# Side-chain recognition between a minibinder and a DUF3800 protein

The target was a DUF3800 domain-containing protein from Nocardiaceae, possibly a single domain of it.

Target sequence: MHAFADESRRGDYLVCAATIAPADLTEARKALKALRAPKAARIHMSHDSRRAHEIIRGVVALDVRAHLYVARLHGRPERHARDEALAAMVTDLDTMGVRQLWLESCDQDRQDRHVIRAALMASSGPGFPFRHALPTSEPMLWVPDVIAWAWGKRGHYRKAVADLVEVHTLP

Starting minibinder sequence: SDDDDDARREFLYLLRLAAPTFVRQMRRRRSRSDGGKFGADSPAARAARRRLLEKMLPYARSLGLDLDEARRAFEDILREVEAE

Predicted starting complex, target first:
Amino acid sequence: MHAFADESRRGDYLVCAATIAPADLTEARKALKALRAPKAARIHMSHDSRRAHEIIRGVVALDVRAHLYVARLHGRPERHARDEALAAMVTDLDTMGVRQLWLESCDQDRQDRHVIRAALMASSGPGFPFRHALPTSEPMLWVPDVIAWAWGKRGHYRKAVADLVEVHTLP
Amino acid sequence: SDDDDDARREFLYLLRLAAPTFVRQMRRRRSRSDGGKFGADSPAARAARRRLLEKMLPYARSLGLDLDEARRAFEDILREVEAE
């Protein structure tokens, strides 16, 4: 399995990991590019919400699984909640047999490397390589954005993704 | 002195972040097989802690930490987390 992760902030800190079989990646990337609006560099639900029904249906058809990690802020720095969510995600991905992780690149990339390395050292699994990537270069990074958005909206959008999402609320 | 404090803080932070993961996975091993094998004071549990420490010591060394202090901090934090 390969995993693709994105973060989001909606009161609590959220990290979403989408997993897919490597054999499905070529068709998934092709389908995602076809869902993208003309002239757009990516799908990003904060800008594409008028097309939410079409986009969510396309993502659900990709045969992916998703894991949503919810870290409460509790008045601490956002970075600490992010680090906890990343550590929990990486540990679970390791035990699920994930062989590669792509994480959306941001200004925390160096800290992310330290956190993920420490979590993998503590995990009992074989470990895996990970990379930071940009959504404009990797369409699979759009998938966790779409799923997290749909889950956060509740109602019909949440129902559309509910069967593929496992939610992990951290203490 | 400020560099030493920063390095110590970074090591302790990463250790406190990773320790709950390690303890949770050891507890899963206990419940899945014969729990006595991975009991808190068992030879297998001590060996698993030693292996984690050996993985983290290169980080401590690269930060310039006193390795005896790093070992003591590691043992204290793991014991604390295991007592939950």

Every statement about binding is a prediction drawn from a modelled interface, with structures and outcomes alike computed rather than measured.

## Along the binder's first helix

Round 1 made the mutation L14E in helix 1 of the binder, where leucine had rested against the target's H114 and V115. The change was predicted to destabilize the complex severely, and the starting design remained the incumbent. No reliable bound arrangement emerged. Burying a carboxylate where a hydrocarbon had sat probably cost more in lost hydration than the surroundings could repay.

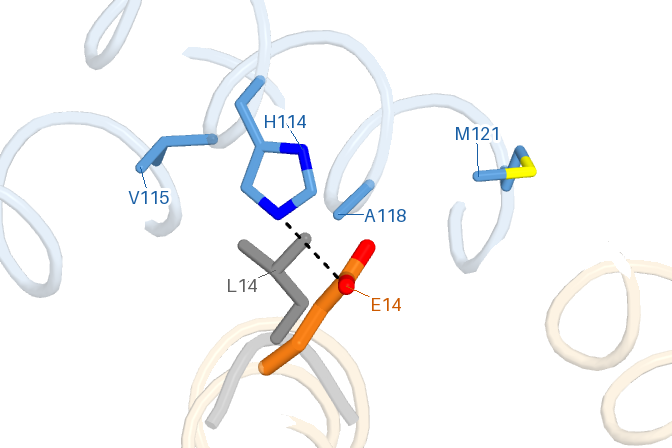
L14E with the target's H114, V115, A118 and M121, showing the old side chain in gray, the new one in orange and target residues in blue. The close-ups each come from a single predicted structure, whose polar contacts are dashed; only those that persist from model to model count as bonds in the text.

Round 2 introduced T21I in the same helix, replacing a threonine that touched and hydrogen-bonded to the target's T91. Predicted binding was greatly improved, and the variant became the incumbent. Isoleucine reached the target's A119 and A122, while the binder's Q25 lost contact with target S123. Alanines leave an exposed, shallow nonpolar surface, and covering it was probably worth more than the surrendered hydrogen bond.

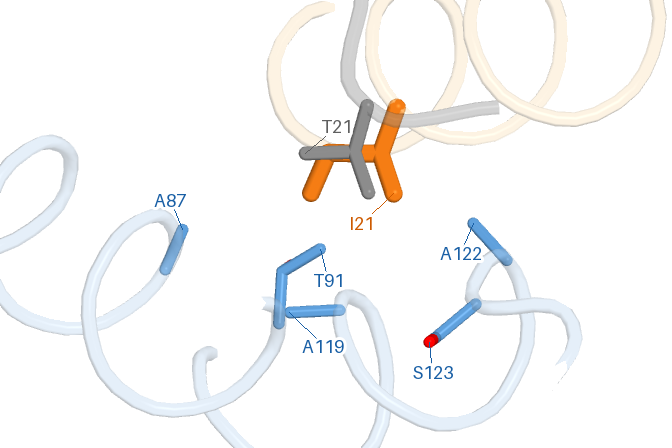
T21I with the target's A87, T91, A119, A122 and S123.

Round 3 tested R29T farther along helix 1, at an arginine with no lasting target contact. Predicted binding was essentially unchanged, so the incumbent stayed. Threonine also failed to engage the target, and although the binder's Q25 regained its contact with target S123, this brought no evident benefit.

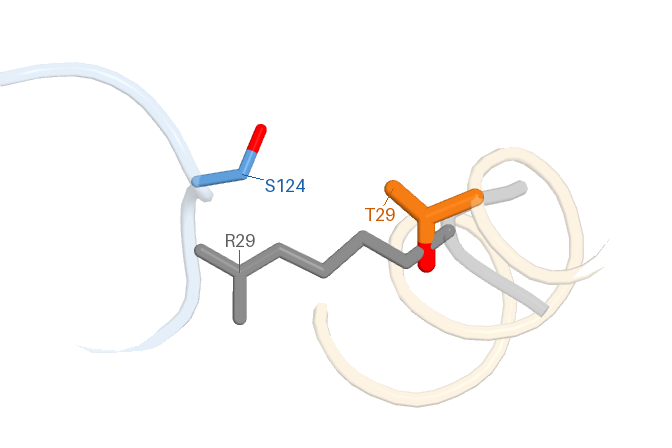
R29T with the target's S124.

## The M121 and H114 surfaces and a binder loop

In round 4, L52F altered a leucine of binder helix 2 that leaned on the target's M121. The variant outperformed the incumbent in silico and replaced it. Phenylalanine covered both M121 and A122 of the target. Elsewhere, binder M56 gained contact with M121, I21 with T91 and Q25 with S123, while binder Y59 left target H114. Aromatic rings pair well with methionine's polarizable sulfur, and the broader side chain probably enclosed this hydrophobic spot more fully.

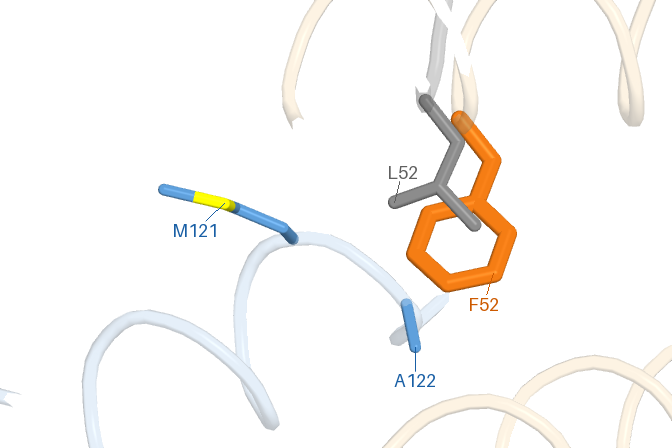
L52F with the target's M121 and A122.

Round 5 placed K37L in a binder loop, where lysine had no persistent partner on the target. Predicted binding stayed about level, and the mutation was not kept. Leucine found no partner either, suggesting that added hydrophobicity offered little without a surface to cover.

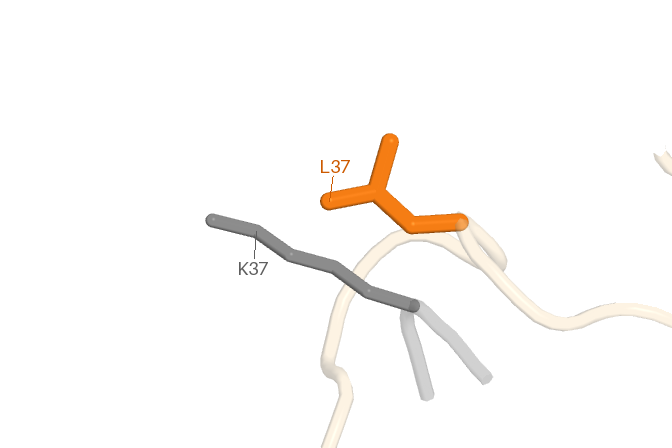
K37L, with no target residue near enough to be drawn.

Round 6 removed a hydroxyl from helix 1 through Y13F. The tyrosine had lain against the target's H80 and D83 and formed a hydrogen bond with D83. This mutation was predicted to stabilize the complex and was carried forward. The binder shifted, bringing F13 against the target's H114. Binder L17 left D83 for H114 and A118, I21 gained A118, and L14 moved off H114 and V115. The hydroxyl may have tethered the helix in a less favorable position, so that removing it let the hydrophobic face settle onto the target helix carrying H114 and A118.

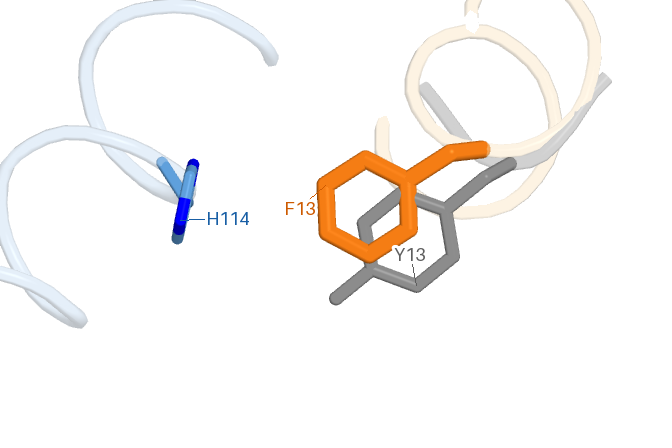
Y13F with the target's H114, the old binder superimposed on the new pose.

Round 7 brought K55F to helix 2. The lysine had touched the target's M121 and hydrogen-bonded to the backbone of L120, S123 and G125. Predicted binding was sharply reduced, and the incumbent was retained. The binder adopted a different pose, with phenylalanine against target R117, A118 and M121. Where a helix ends in a loop, as the target's did here, backbone carbonyls are often left without partners. Lysine could probably cap these with its ammonium group while laying its carbon chain along M121, whereas a phenyl ring could supply only the nonpolar contact.

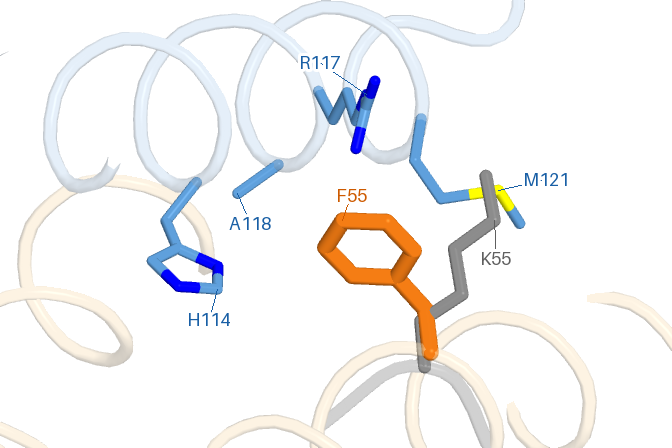
K55F with the target's H114, R117, A118 and M121, the old binder superimposed on the new pose.

## The alanine patch and its surroundings

Round 8 enlarged binder position 21 with I21F. By then, the isoleucine sat among the target's A87, A118, A119 and A122. The variant underperformed in silico, so isoleucine was kept. The ring touched A87, V115, A118 and A119 but no longer A122. One turn away, binder Q25 lost its hydrogen bonds to target T91 and D92 and formed one to the backbone of A122. Taken with round 2, this suggested a site that favored a nonpolar side chain of moderate size, with threonine too small or polar and phenylalanine too bulky.

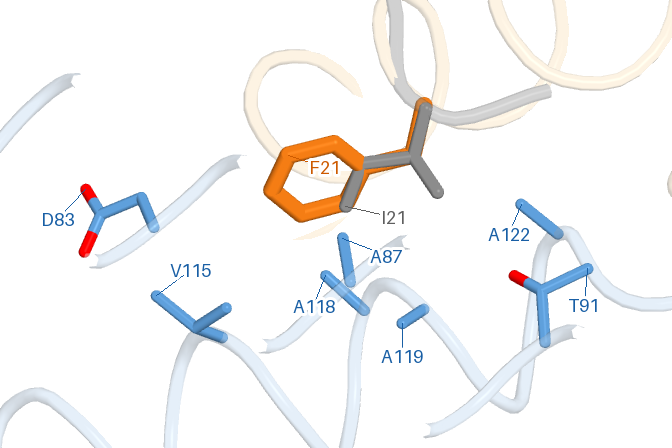
I21F with the target's D83, A87, T91, V115, A118, A119 and A122.

In round 9, P58G replaced a helix 2 proline that had no regular contact with the target. Predicted binding was improved, and the variant took over as incumbent. Glycine made no steady contact either, so the contacts did not explain the gain. Relieving proline's constraint on the backbone may have helped position the nearby interface residues, although glycine is itself a poor helix former.

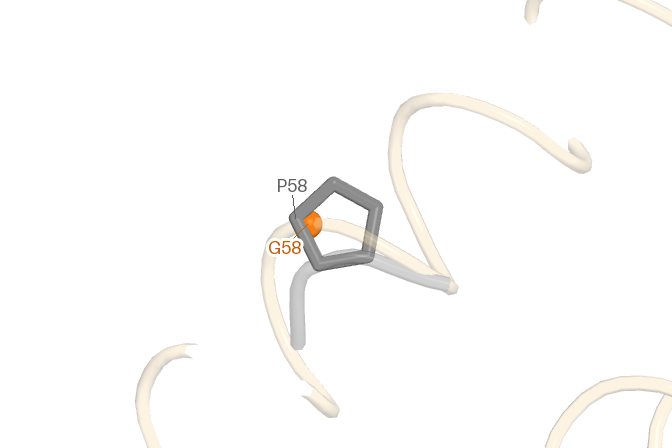
P58G, with no target residue near enough to be drawn.

Round 10 examined F22V, at a helix 1 phenylalanine that met the target's A122. The mutation was predicted to destabilize the complex strongly and was discarded. Valine still touched A122, and binder A18 gained contact with target M121. However, the binder's R28 and R32 lost their salt bridges to target D92, and R28 also left L170. The large ring may have braced helix 1 so that these arginines, farther along it, could reach their partners. Keeping the local contact was evidently not enough.

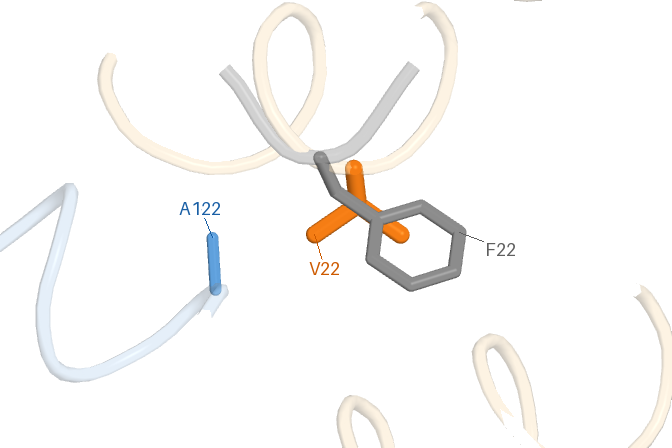
F22V with the target's A122.

## The edges of the interface and the binder's tail

Round 11 tried Q25H in helix 1, where glutamine touched the target's T91 and shared a hydrogen bond with it. Predicted binding was about the same, leaving the incumbent in place. Histidine preserved the contact without the hydrogen bond, which implied that the bond contributed little. Polar pairs near solvent often gain little over the bonds each partner could make with water.

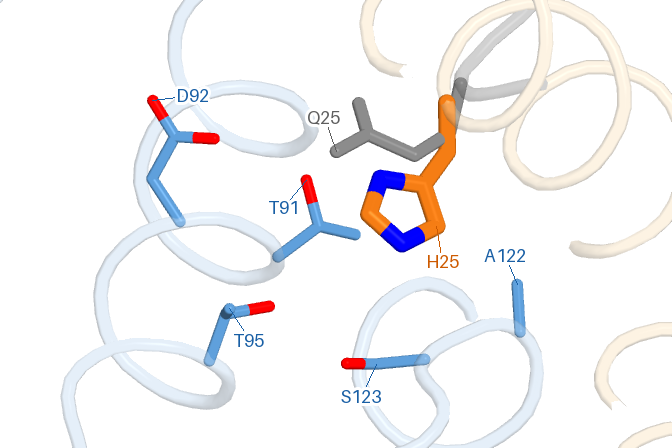
Q25H with the target's T91, D92, T95, A122 and S123.

Round 12 applied Y59F to a helix 2 tyrosine lying against the target's M121. The variant performed on a par with the incumbent in silico and was not adopted. Phenylalanine only grazed M121, so neither the hydroxyl nor close contact from this position seemed essential. The same chemical change had mattered at position 13, but there the hydroxyl had a target partner.

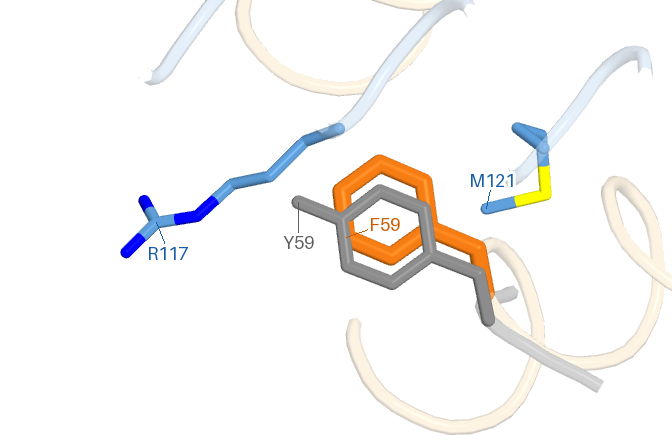
Y59F with the target's R117 and M121.

Round 13 neutralized the side chain of the binder's terminal loop residue with E84Q. The glutamate had made no sustained target contact. Predicted binding did not move appreciably, and glutamate stayed. Glutamine was equally detached, so this charge was probably too remote to matter.

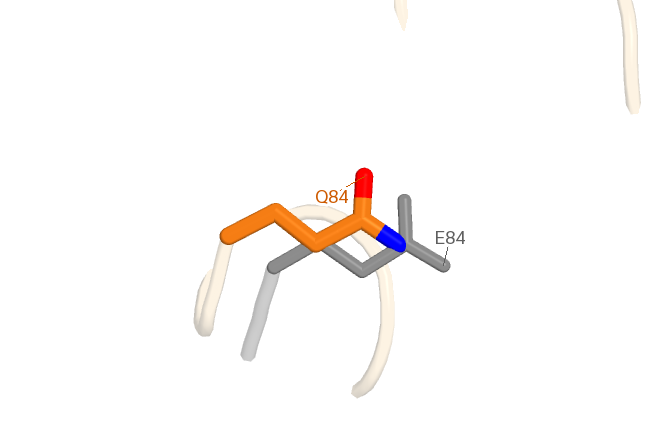
E84Q, with no target residue near enough to be drawn.

Round 14 restored the original helix 1 residue through F13Y, replacing the phenylalanine that rested on the target's H114. The variant underperformed by a wide margin in silico, and F13 was retained. The pose shifted as tyrosine returned to target H80 and D83 and re-formed its hydrogen bond with D83. Binder L14 exchanged R117 for H114 and V115, while L17 gave up H114 and A118 for D83. This near mirror image of round 6 strengthened the inference that a plausible hydrogen bond was holding the whole helix in a poorer position.

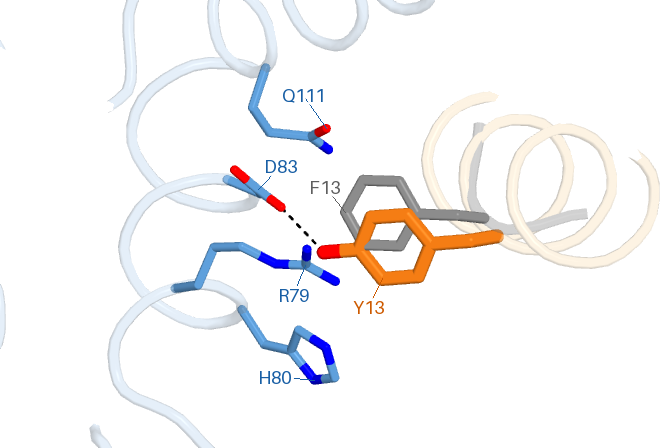
F13Y with the target's R79, H80, D83 and Q111, the old binder superimposed on the new pose.

Round 15 made the substitution R51K in helix 2. The arginine had contacted the target's S124 and hydrogen-bonded to its backbone. Predicted binding was effectively unchanged, and the incumbent stood. Lysine merely brushed the target loop at S123, S124 and G125, without that hydrogen bond. The arginine's grip on this loop therefore appeared dispensable, at least when the positive charge was preserved.

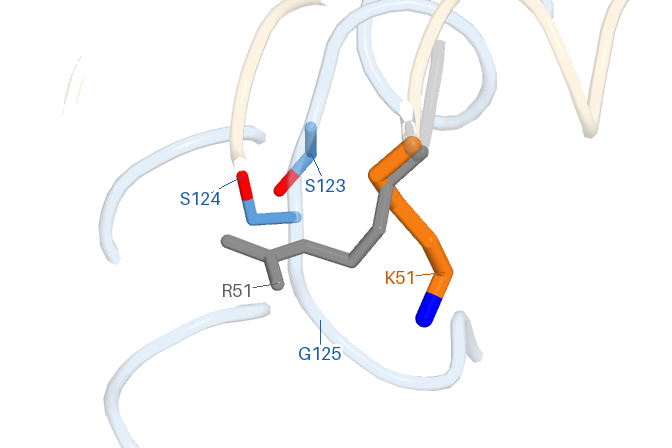
R51K with the target's S123, S124 and G125.

## The middle of helix 1, facing A118 and T91

Round 16 introduced A18L, at a binder alanine directly against the target's A118. Predicted binding was drastically reduced, and alanine was kept. The variant could not be placed on the target with any certainty. Facing alanines let two helices approach closely, and leucine probably had no room between them, however suitable its nonpolar character.

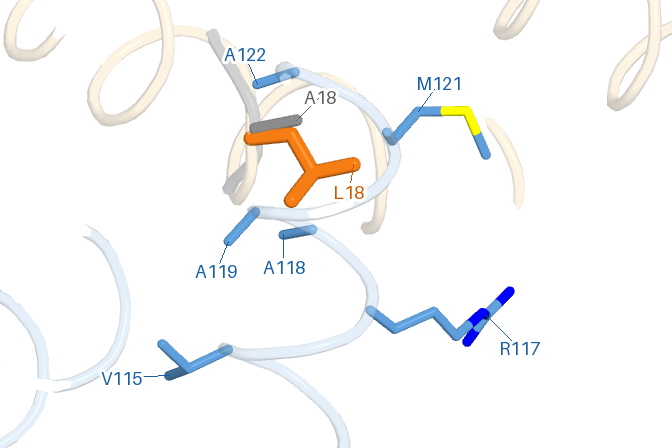
A18L with the target's V115, R117, A118, A119, M121 and A122, the variant superimposed on the earlier design's pose.

Round 17 returned to binder position 25 with Q25P, again replacing the glutamine that touched and hydrogen-bonded to target T91. The change was predicted to destabilize the complex markedly and was dropped. Proline had no steady target contact, the salt bridges from binder R28 and R32 to target D92 disappeared, and R28 lost L170. Since histidine had managed without the hydrogen bond, a backbone effect was the likelier cause. Proline lacks the amide hydrogen that a helix uses, and it may have bent the segment carrying the arginines. The same arginine contacts had been lost with F22V.

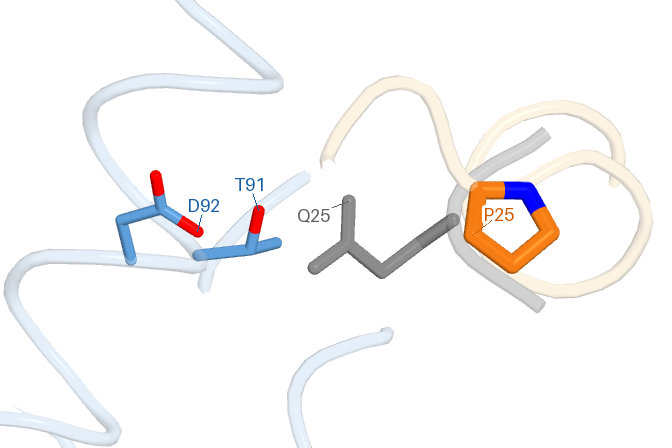
Q25P with the target's T91 and D92.

Round 18 tested Q25L, exchanging that glutamine, with its contact and hydrogen bond to target T91, for a hydrocarbon side chain. Predicted binding showed no clear change, and the incumbent was retained. Leucine lay against T91, and binder Y59 gained contact with target R117. With glutamine, histidine and leucine all comparable, this position seemed to need an intact helix and some contact with T91 more than any particular polarity.

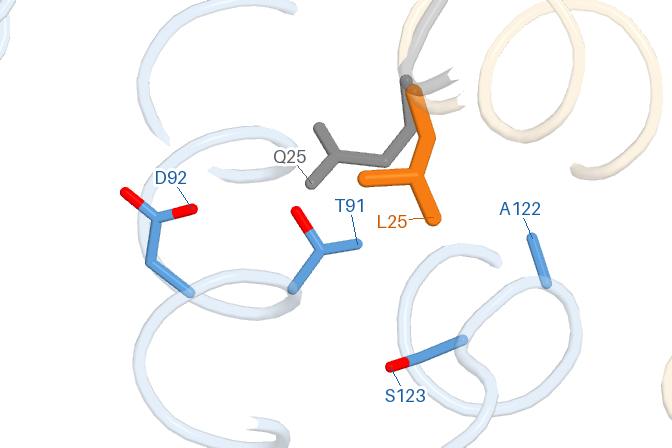
Q25L with the target's T91, D92, A122 and S123.

## The complex and the target's preferences

The best design was the incumbent from round 9, carrying Y13F+T21I+L52F+P58G. It far outperformed the starting design in silico, and its interface was predicted with confidence.

Final sequence: SDDDDDARREFLFLLRLAAPIFVRQMRRRRSRSDGGKFGADSPAARAARRRFLEKMLGYARSLGLDLDEARRAFEDILREVEAE

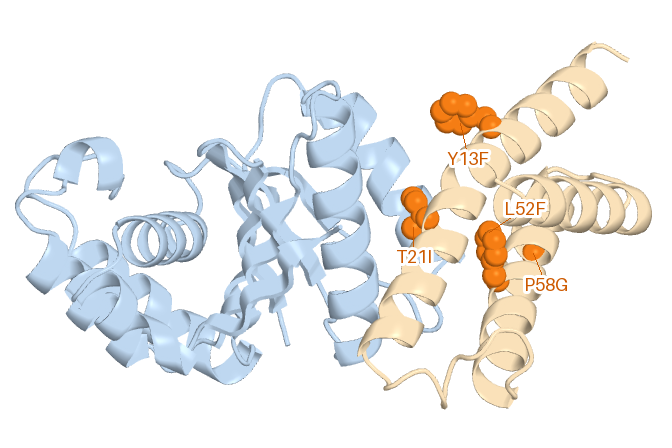
The whole final complex, with the target in pale blue, the binder in pale orange and side chains that differ from the start as orange spheres.

The predictions favored a binder that covered the target helix from H114 to A122 with well-fitted nonpolar side chains. On binder helix 1, this meant phenylalanine at 13 against H114, leucines at 14 and 17 around A118, a small alanine at 18, isoleucine at 21 in the alanine patch and a bulky phenylalanine at 22 beside A122. On helix 2, F52 covered the target's M121 and A122, accompanied by M56 and Y59 at M121. Glycine was preferred to proline at binder position 58, for reasons the contacts left unclear.

Among polar interactions, the predictions favored binder K55 reaching the target backbone at L120 and S123. The salt bridges from binder R28 and R32 to target D92 also looked worth preserving, though that evidence was indirect. The hydrogen bonds from binder positions 25 and 51 appeared optional, and the changes tried at 29, 37, 59 and 84 made little difference.

The predictions argued against tyrosine at binder position 13, a negative charge at 14, added bulk at 18, a polar threonine or an aromatic ring at 21, a small side chain at 22, proline at 25 and an aromatic replacement for the lysine at 55.